Researcher: This site mixes hydrophobic side chains with acidic residues and exposed backbone, so a binder has to cover greasy surface without stranding polar groups. The target is an archaeal TFIIS-type domain-containing protein, and the binder is a nanobody. Numbering runs sequentially along each chain.

Target: MMKKETVRKSMTYTIDLTKIDGDGAFPCPKCGTIISPDDESEETYQIVETKVKDDELAELMLTCNKCGCTIKLTGFLSQPES

Starting nanobody: EVQLLESGGGEVQPGGSLRLSCAASGFTISNALMSWYRQAPGKQREWVSTISISGGTNYAESVKGRFTISRDNAKNTLYLQMSSLRAEDTAVYYCAAFYFPKGFYSIRAGYVRPYWGQGTLVTVKP

Here is the predicted structure of the unmutated complex.
């Protein structure tokens, strides 16, 4: 039986926003570069996909611009105010 | 206050092209994450494309190379240019805006409400 080598093309890491203090900046889990998703220049990351559940944002997929890993942001809260 | 109005849907032959528009009011379109979604009859709504605040674009694999998302800040309008259309692209297309009043990375600033348009129907004839 030949083992089939699975080549890792990308690694997906999960960052739960409810567990980050302060301004939400966090080190990239793979390479350590500091990512602040609030930075409108978007120099350190790229938005890959918006994922919704029940018409609300559930997950935001990012790519680290330094190392290319995929980061999944979770922990968004619905805004209750109309 | 925030309103999104899609237009530009219709019937096309396979291989044809359409441009969808999403006119926004109540906010400046370049200040939000803007996405297109679609929902075919009997299927769940699926993500098609996103343009970020800085203008970076990404696409679902099923449409990559055929669809182009763009925006016109002077007209406050989001676009989806669709080409090489296939029967599988038949769906109601929705535009969505995602606002983050104080950023989207912390619980206090992570409140977000998507706004959805009413949808515009694209039919690609079999």
């Amino acid at each position: 039986m030949m083992k089939k080598e699975t080549v890792r093309k990308s690694m997906t890491y999960t960052i739960d926003l409810t567990k980050i203090d302060g301004d939400g900046a966090f080190p990239c889990p793979k390479c350590g570069t500091i990512i602040s998703p609030d930075d409108e220049s978007e120099e350190t990351y790229q938005i890959v996909e918006t994922k919704v559940k029940d018409d609300e944002l559930a997950e935001l997929m990012l790519t680290c611009n330094k190392c290319g890993c995929t980061i999944k942001l979770t922990g968004f809260l619905s805004q209750p105010e109309s | 206050e925030v309103q999104l109005l899609e237009s530009g849907g219709g019937e096309v032959q396979p291989g044809g092209s359409l441009r969808l528009s999403c006119a926004a009011s109540g906010f400046t379109i370049s200040n939000a994450l803007m996405s297109w979604y679609r929902q075919a009859p009997g299927k769940q709504r699926e993500w098609v494309s996103t343009i970020s605040i800085s203008g970076g674009t990404n696409y679902a694999e099923s449409v990559k190379g055929r669809f182009t998302i763009s925006r016109d800040n002077a007209k406050n309008t989001l676009y989806l240019q669709m080409s090489s259309l296939r029967a599988e692209d038949t769906a109601v297309y929705y535009c969505a805006a995602f606002y983050f009043p104080k950023g989207f990375y912390s619980i206090r600033a992570g409140y977000v409400r998507p706004y959805w348009g009413q949808g515009t129907l694209v039919t690609v004839k079999p």

Modeller: Structures and binding changes alike come from a model's assessment of each variant's interface, so both are computed rather than measured. Initially, the binder's framework meets target Thr50, Val52 and Asp55, its CDR2 loop hydrogen-bonds to target Glu42, and its CDR3 loop covers hydrophobic target residues including Leu57 and Phe76. Every mutation is in the binder and is made on the incumbent, the best design so far.

Researcher: Should I expect Asn58→Asp + Ser106→Ile to leave binding intact, or change it?

Modeller: Change it, much for the worse, in the prediction. Asn58 hydrogen-bonds to the backbone of target Ile47 and rests against Val48, while Ser106 has no stable partner. The variant cannot be placed reliably, so there are no new contacts to explain the loss.

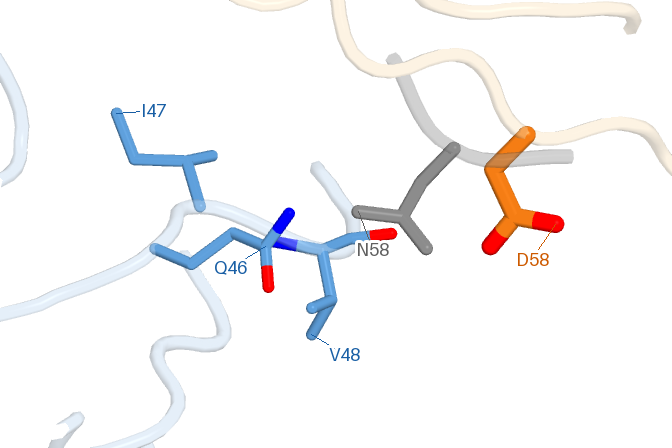
Asn58→Asp beside target Gln46, Ile47 and Val48, with the old side chain gray, the new one orange and target residues blue. Throughout, dashed lines are the polar contacts of just the one model drawn; some don't hold up in repeat predictions, and the text doesn't count them.

Researcher: What's the predicted effect of Phe104→Asp + Tyr105→Trp?

Modeller: Negative, strongly. Phe104 lies against target Pro37, Ile47, Leu60 and Leu73, whereas aspartate only grazes Asp23 and Pro37. Trp105 finds hydrophobic partners, including target Ile35 and Leu62, so the likelier culprit is trading an aromatic ring for a charge at 104.

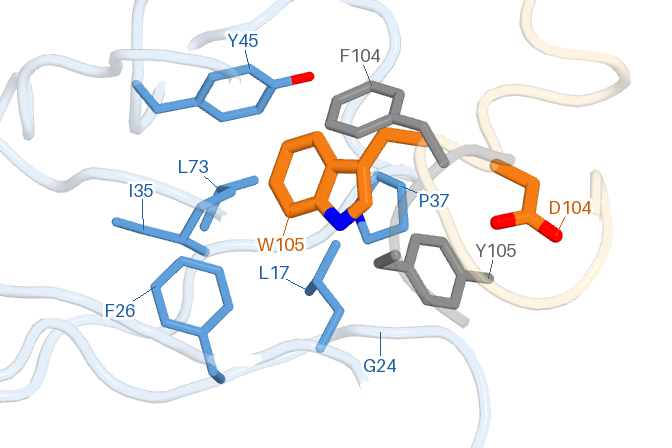
Phe104→Asp + Tyr105→Trp near target Ile35, Pro37 and Leu73, with the old binder overlaid on the new pose.

Researcher: Does Tyr111→Arg + Arg113→His weaken or strengthen binding?

Modeller: It strengthens predicted binding, and this variant becomes the incumbent. Where Tyr111 rests on target Leu77, Gln79 and Pro80, Arg111 hydrogen-bonds to their backbone and forms a salt bridge with Glu81. Position 113 goes from glancing contact to hydrogen bonds with target Glu56 and Glu81. These donors plausibly suit the acidic patch, though neither mutation can be credited alone.

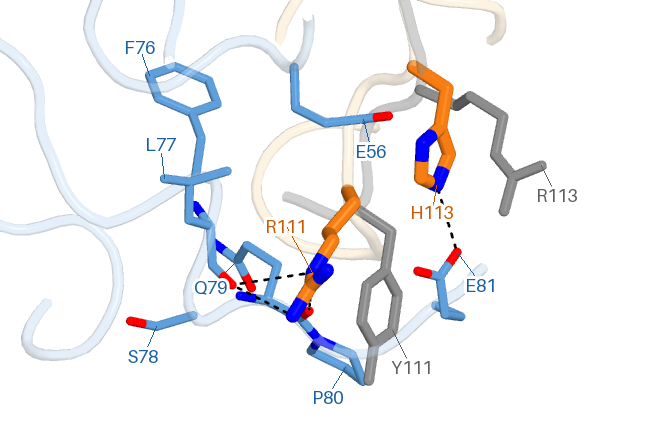
Tyr111→Arg + Arg113→His with target Glu56, Leu77, Gln79 and Glu81.

Researcher: Should I expect Ser52→Gly + Ser54→Arg to preserve binding, or change it?

Modeller: Expect a large change for the worse. Both serine side chains hydrogen-bond to target Glu42. Gly52 hardly reaches it, and Arg54 lies against target Glu40 and Glu42, keeping the backbone hydrogen bond but forming no salt bridge. Nearby opposite charges apparently do not replace well-placed hydroxyls.

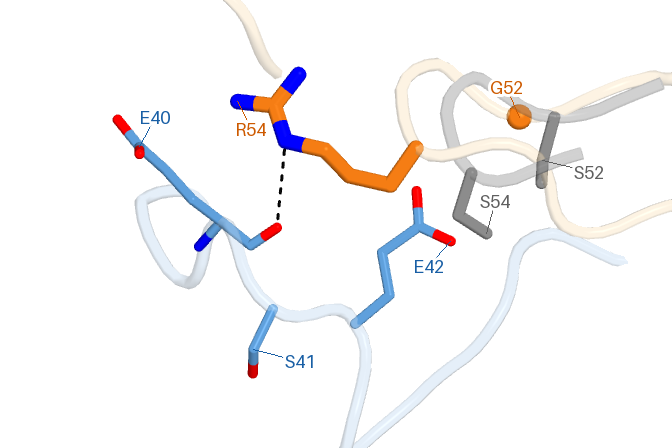
Ser52→Gly + Ser54→Arg beside target Glu40, Ser41 and Glu42.

Researcher: What does Asn58→Ser + His113→Tyr do to modelled binding?

Modeller: Harm. Ser58 exchanges hydrogen bonds to target Gln46 and Ile47 for one to the Val48 backbone. Tyr113 still touches target Glu56 but lacks histidine's hydrogen bonds to it and Glu81. Either change could contribute.

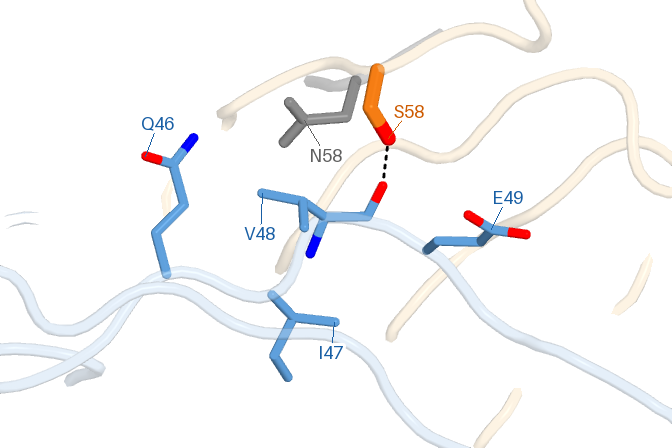
Asn58→Ser along target Gln46 to Glu49.

Researcher: Does Arg108→Trp + Arg111→Lys weaken or strengthen binding?

Modeller: Neither; the prediction is about steady, and the incumbent stays. Position 108 trades hydrogen bonds to the backbone of target Ile20 and Gly22 for one to Gly24 and packing around Phe26 and Leu73. Lys111 keeps the salt bridge to target Glu81, while binder Phe104 loses target Leu60 and Leu62. Gains and losses may cancel.

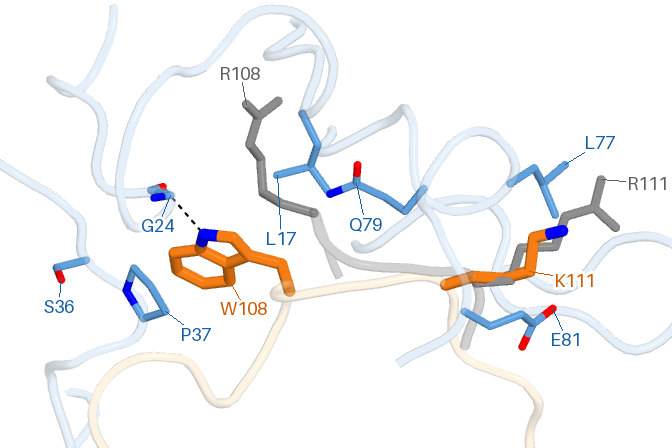
Arg108→Trp + Arg111→Lys with target Gly24, Pro37 and Glu81, the old binder overlaid on the new pose.

Researcher: Should Ser52→Gly + Tyr105→Thr leave binding intact, or change it?

Modeller: Change it, for the worse, as modelled. Glycine gives up the hydrogen bond to target Glu42. Thr105 leaves tyrosine's target partners Asp23 and Asp38 for Ile20, Phe26, Leu73 and the Gly24 backbone, but the new contacts do not make the pair pay off.

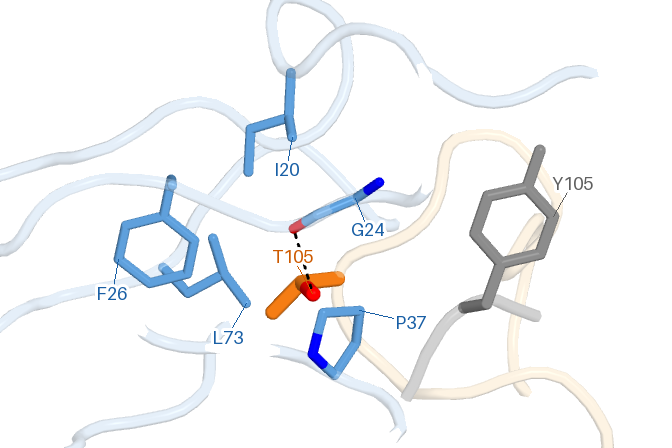
Tyr105→Thr near target Ile20, Phe26 and Leu73, with the old binder overlaid on the new pose.

Researcher: What's the computed effect of Ser52→Thr + Tyr105→Phe?

Modeller: Negative. Thr52 keeps the bond to target Glu42 and adds contact with Ile47, while Phe105 shifts toward target Leu17, Phe26 and Ile35. Those contacts do not explain the decline, though others disappear, including binder Phe104's with target Leu62.

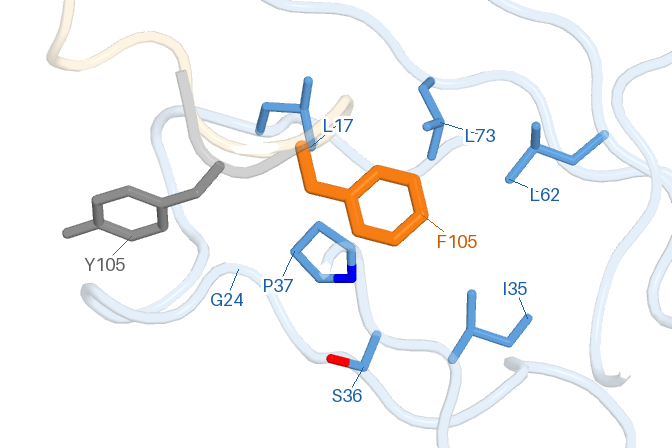
Tyr105→Phe near target Leu17, Ile35 and Leu73, with the old binder overlaid on the new pose.

Researcher: Does Ser54→Arg + Phe98→Arg weaken or strengthen binding?

Modeller: It sharply weakens predicted binding, leaving no trustworthy pose. In the incumbent, Ser54 bonds to target Glu42 and Phe98 covers target Thr50, Val52 and Leu57. A charge probably fits that largely hydrophobic patch poorly, but Arg54 may share the blame.

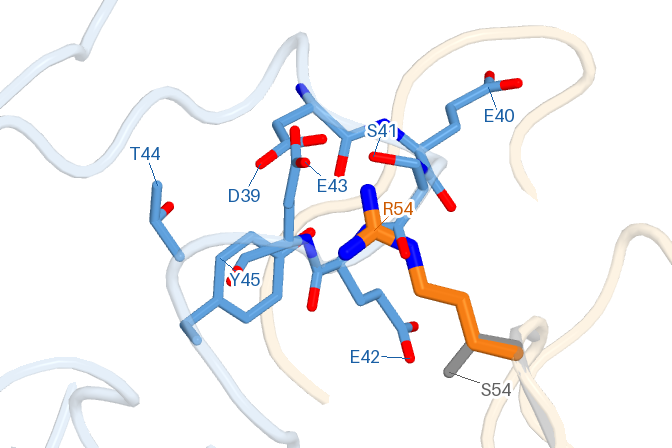
Ser54→Arg near target Glu40 and Glu42, with the variant overlaid on the earlier design's pose.

Researcher: Should I expect Ser54→Gln + Tyr105→Trp to leave binding intact, or change it?

Modeller: Expect a change for the better; both mutations enter the incumbent. Tyr105 touches target Asp23, Pro37 and Asp38, whereas Trp105 settles among target Phe26, Ile35, Pro37, Tyr45, Leu62, Leu73 and Phe76 and hydrogen-bonds to the Gly24 backbone. Gln54 stays against target Glu42 without serine's side-chain bond. The larger ring filling a hydrophobic pocket is the likely gain, though the pair does not isolate it.

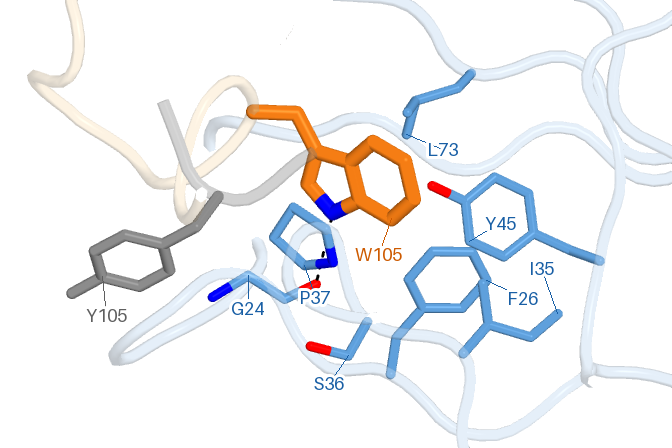
Tyr105→Trp among target Gly24, Phe26, Ile35 and Tyr45, with the old binder overlaid on the new pose.

Researcher: What's the predicted effect of Arg108→Lys?

Modeller: Neutral, so arginine stays. Arg108 now bonds to target Gln79 through its own backbone, and lysine has no lasting contact. That suggests this position contributes little in the current pose.

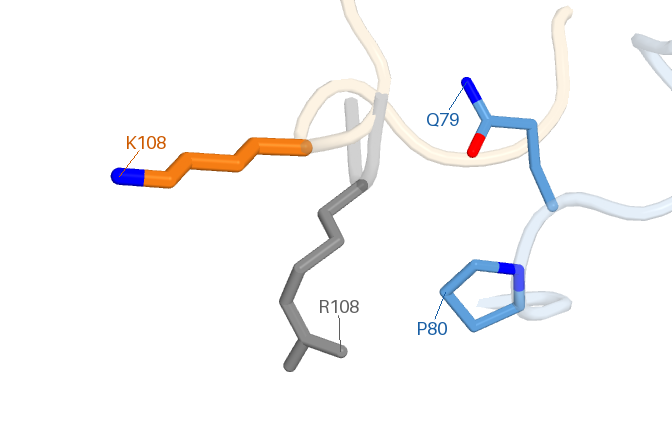
Arg108→Lys beside target Gln79 and Pro80.

Researcher: Does Phe100→Ile + Ile107→Phe weaken or strengthen binding?

Modeller: It greatly weakens modelled binding. Phe100 spans target Ile47 and Leu57, and the smaller isoleucine holds neither. Position 107 moves from target Thr18 to Gly22, which probably offers little to offset the lost hydrophobic packing.

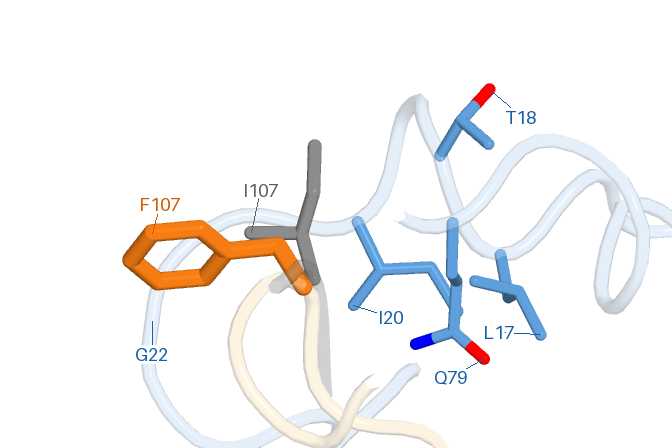
Ile107→Phe near target Thr18, Ile20 and Gly22.

Researcher: Should I expect Ser106→Gly + Arg111→Tyr to preserve binding, or change it?

Modeller: Change it, much for the worse, by the prediction. Gly106 loses serine's contacts with target Asp23 and Gln79. Tyr111 lies along target Leu77 to Pro80 but lacks arginine's hydrogen bonds there and its salt bridges, now to both Glu56 and Glu81. Losing that charge pairing is a plausible cost, as is a more flexible loop.

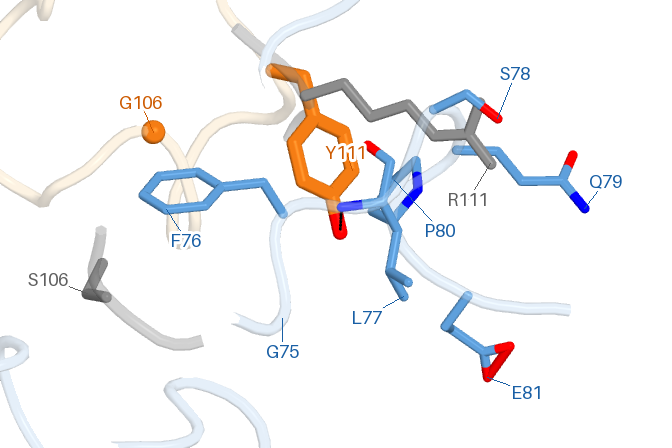
Ser106→Gly + Arg111→Tyr along target Gly75 to Glu81.

Researcher: What's the expected effect of Lys102→Gln?

Modeller: Negative. Lysine lies against target Asp38 and Glu40, whereas glutamine only brushes Asp38. This single mutation suggests that a positive charge helps beside the acidic loop even without a salt bridge, although neighbouring contacts also rearrange.

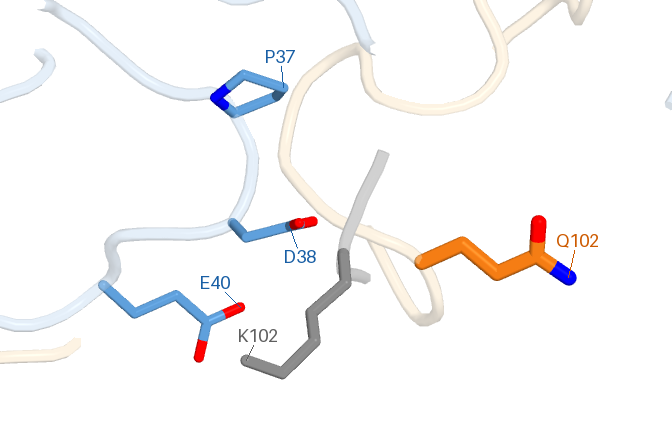
Lys102→Gln beside target Pro37, Asp38 and Glu40.

Researcher: Does Phe100→Ile + Gly103→Val weaken or strengthen binding?

Modeller: It weakens computed binding severely. Ile100 again loses target Ile47 and Leu57, and Val103 gives up glycine's backbone hydrogen bond to target Asp38. Two poor variants sharing Ile100 point to a need for the ring, but valine may also distort the loop.

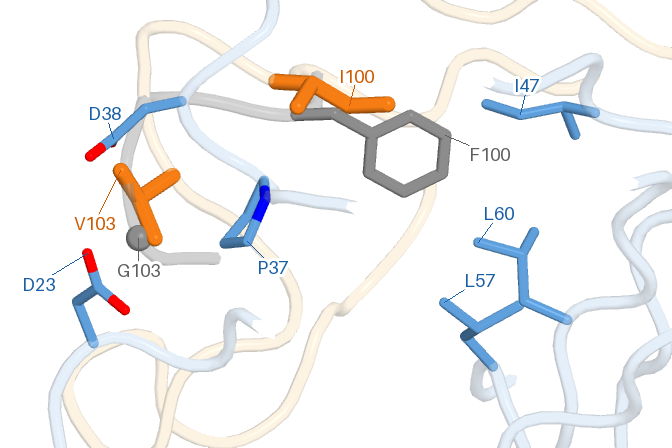
Phe100→Ile + Gly103→Val with target Pro37, Asp38, Ile47 and Leu57.

Researcher: Should I expect Ser52→Thr to leave binding intact, or change it?

Modeller: Expect a change for the better, making this the incumbent. Threonine keeps the hydrogen bond to target Glu42 and adds packing against Glu42 and Gln46, presumably through its extra methyl group. Binder Asn58 also regains its bond to target Gln46. The earlier decline with Thr52 may therefore reflect the accompanying Phe105 or the different background.

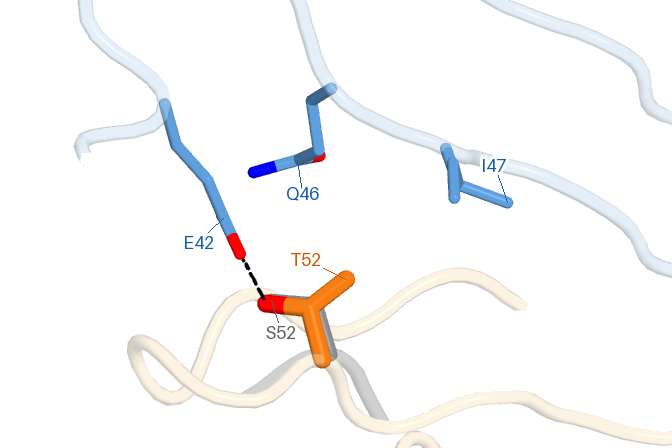
Ser52→Thr beside target Glu42, Gln46 and Ile47.

Researcher: What's the modelled effect of Thr52→His + Phe98→Tyr?

Modeller: Strongly negative. Thr52's contacts with target Glu42 and Gln46 and Phe98's with target Thr50, Val52 and Leu57 give way to a complex too uncertain to interpret. Both replacements are larger, so crowding is possible, but no contacts confirm it.

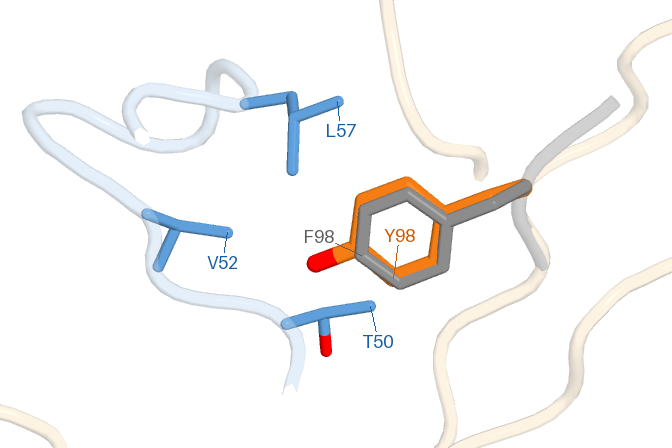
Phe98→Tyr near target Thr50, Val52 and Leu57, with the variant overlaid on the earlier design's pose.

Researcher: With Thr52 in place, does Ser106→Gly + Arg111→Tyr weaken or strengthen binding?

Modeller: It again weakens predicted binding greatly. Gly106 lets go of target Asp23 and Gln79, and Tyr111 merely rests on target Ser78 and Gln79, without the salt bridges. The CDR2 improvement does not appear to cushion these losses.

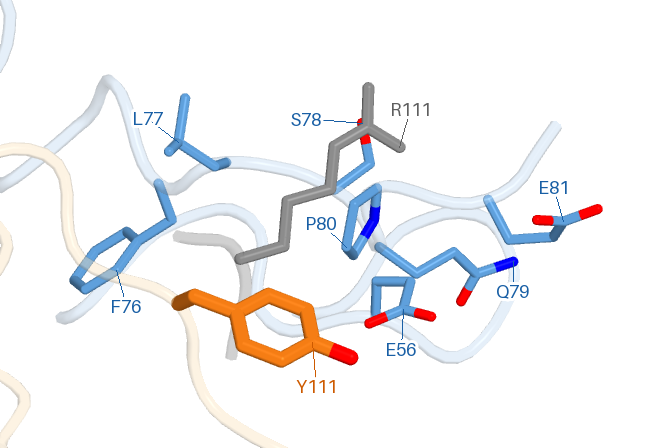
Arg111→Tyr with target Glu56, Ser78, Gln79 and Glu81.

Researcher: Should I expect Gln54→Gly + Val112→Asn to leave binding intact, or change it?

Modeller: Expect it to become far worse. Gln54 engages target Glu40 and Glu42, and Val112 sits against target Leu57 and Phe76. A polar amide may be unwelcome on that greasy surface, but the variant has no dependable pose, so the cause is unresolved.

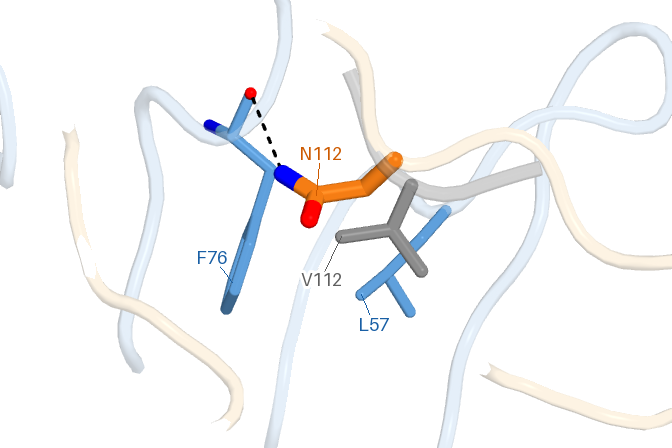
Val112→Asn beside target Leu57 and Phe76.

Researcher: Which design comes out best overall?

Modeller: The one carrying Ser52→Thr + Ser54→Gln + Tyr105→Trp + Tyr111→Arg + Arg113→His. Its predicted binding is far better than the start's, and its interface is modelled with confidence.

Final nanobody: EVQLLESGGGEVQPGGSLRLSCAASGFTISNALMSWYRQAPGKQREWVSTITIQGGTNYAESVKGRFTISRDNAKNTLYLQMSSLRAEDTAVYYCAAFYFPKGFWSIRAGRVHPYWGQGTLVTVKP

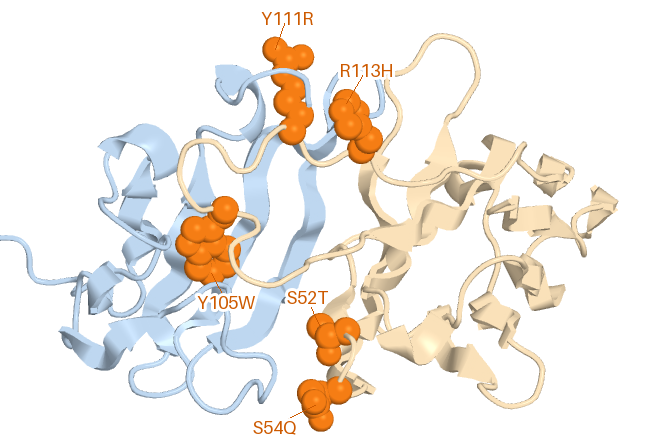
The final complex, with the target pale blue, the binder pale orange and side chains that differ from the start as orange spheres.

Researcher: What does this target want from a binder?

Modeller: The predictions favor a hydrophobic CDR3 core: tryptophan at 105 in the pocket around target Phe26 and Leu73, phenylalanines at 98, 100 and 104, and valine at 112. Beside it they favor positive charges, with Lys102 near target Asp38 and Arg111 between target Glu56 and Glu81; lysine may also serve at 111. In CDR2, threonine at 52 offers target Glu42 both a hydroxyl and packing, and glutamine is accommodated at 54. Binder framework residues Tyr37, Arg45 and Trp116 contact the target from Thr50 to Asp55, though no variant tests them.

The predictions disfavor putting charged, more polar or smaller side chains in that core, removing the positive charge at 102 or 111, and placing glycine at 52, 54 or 106, or arginine at 54. Apart from the charge at 102, these warnings rest on paired mutations, so each position's share remains an inference.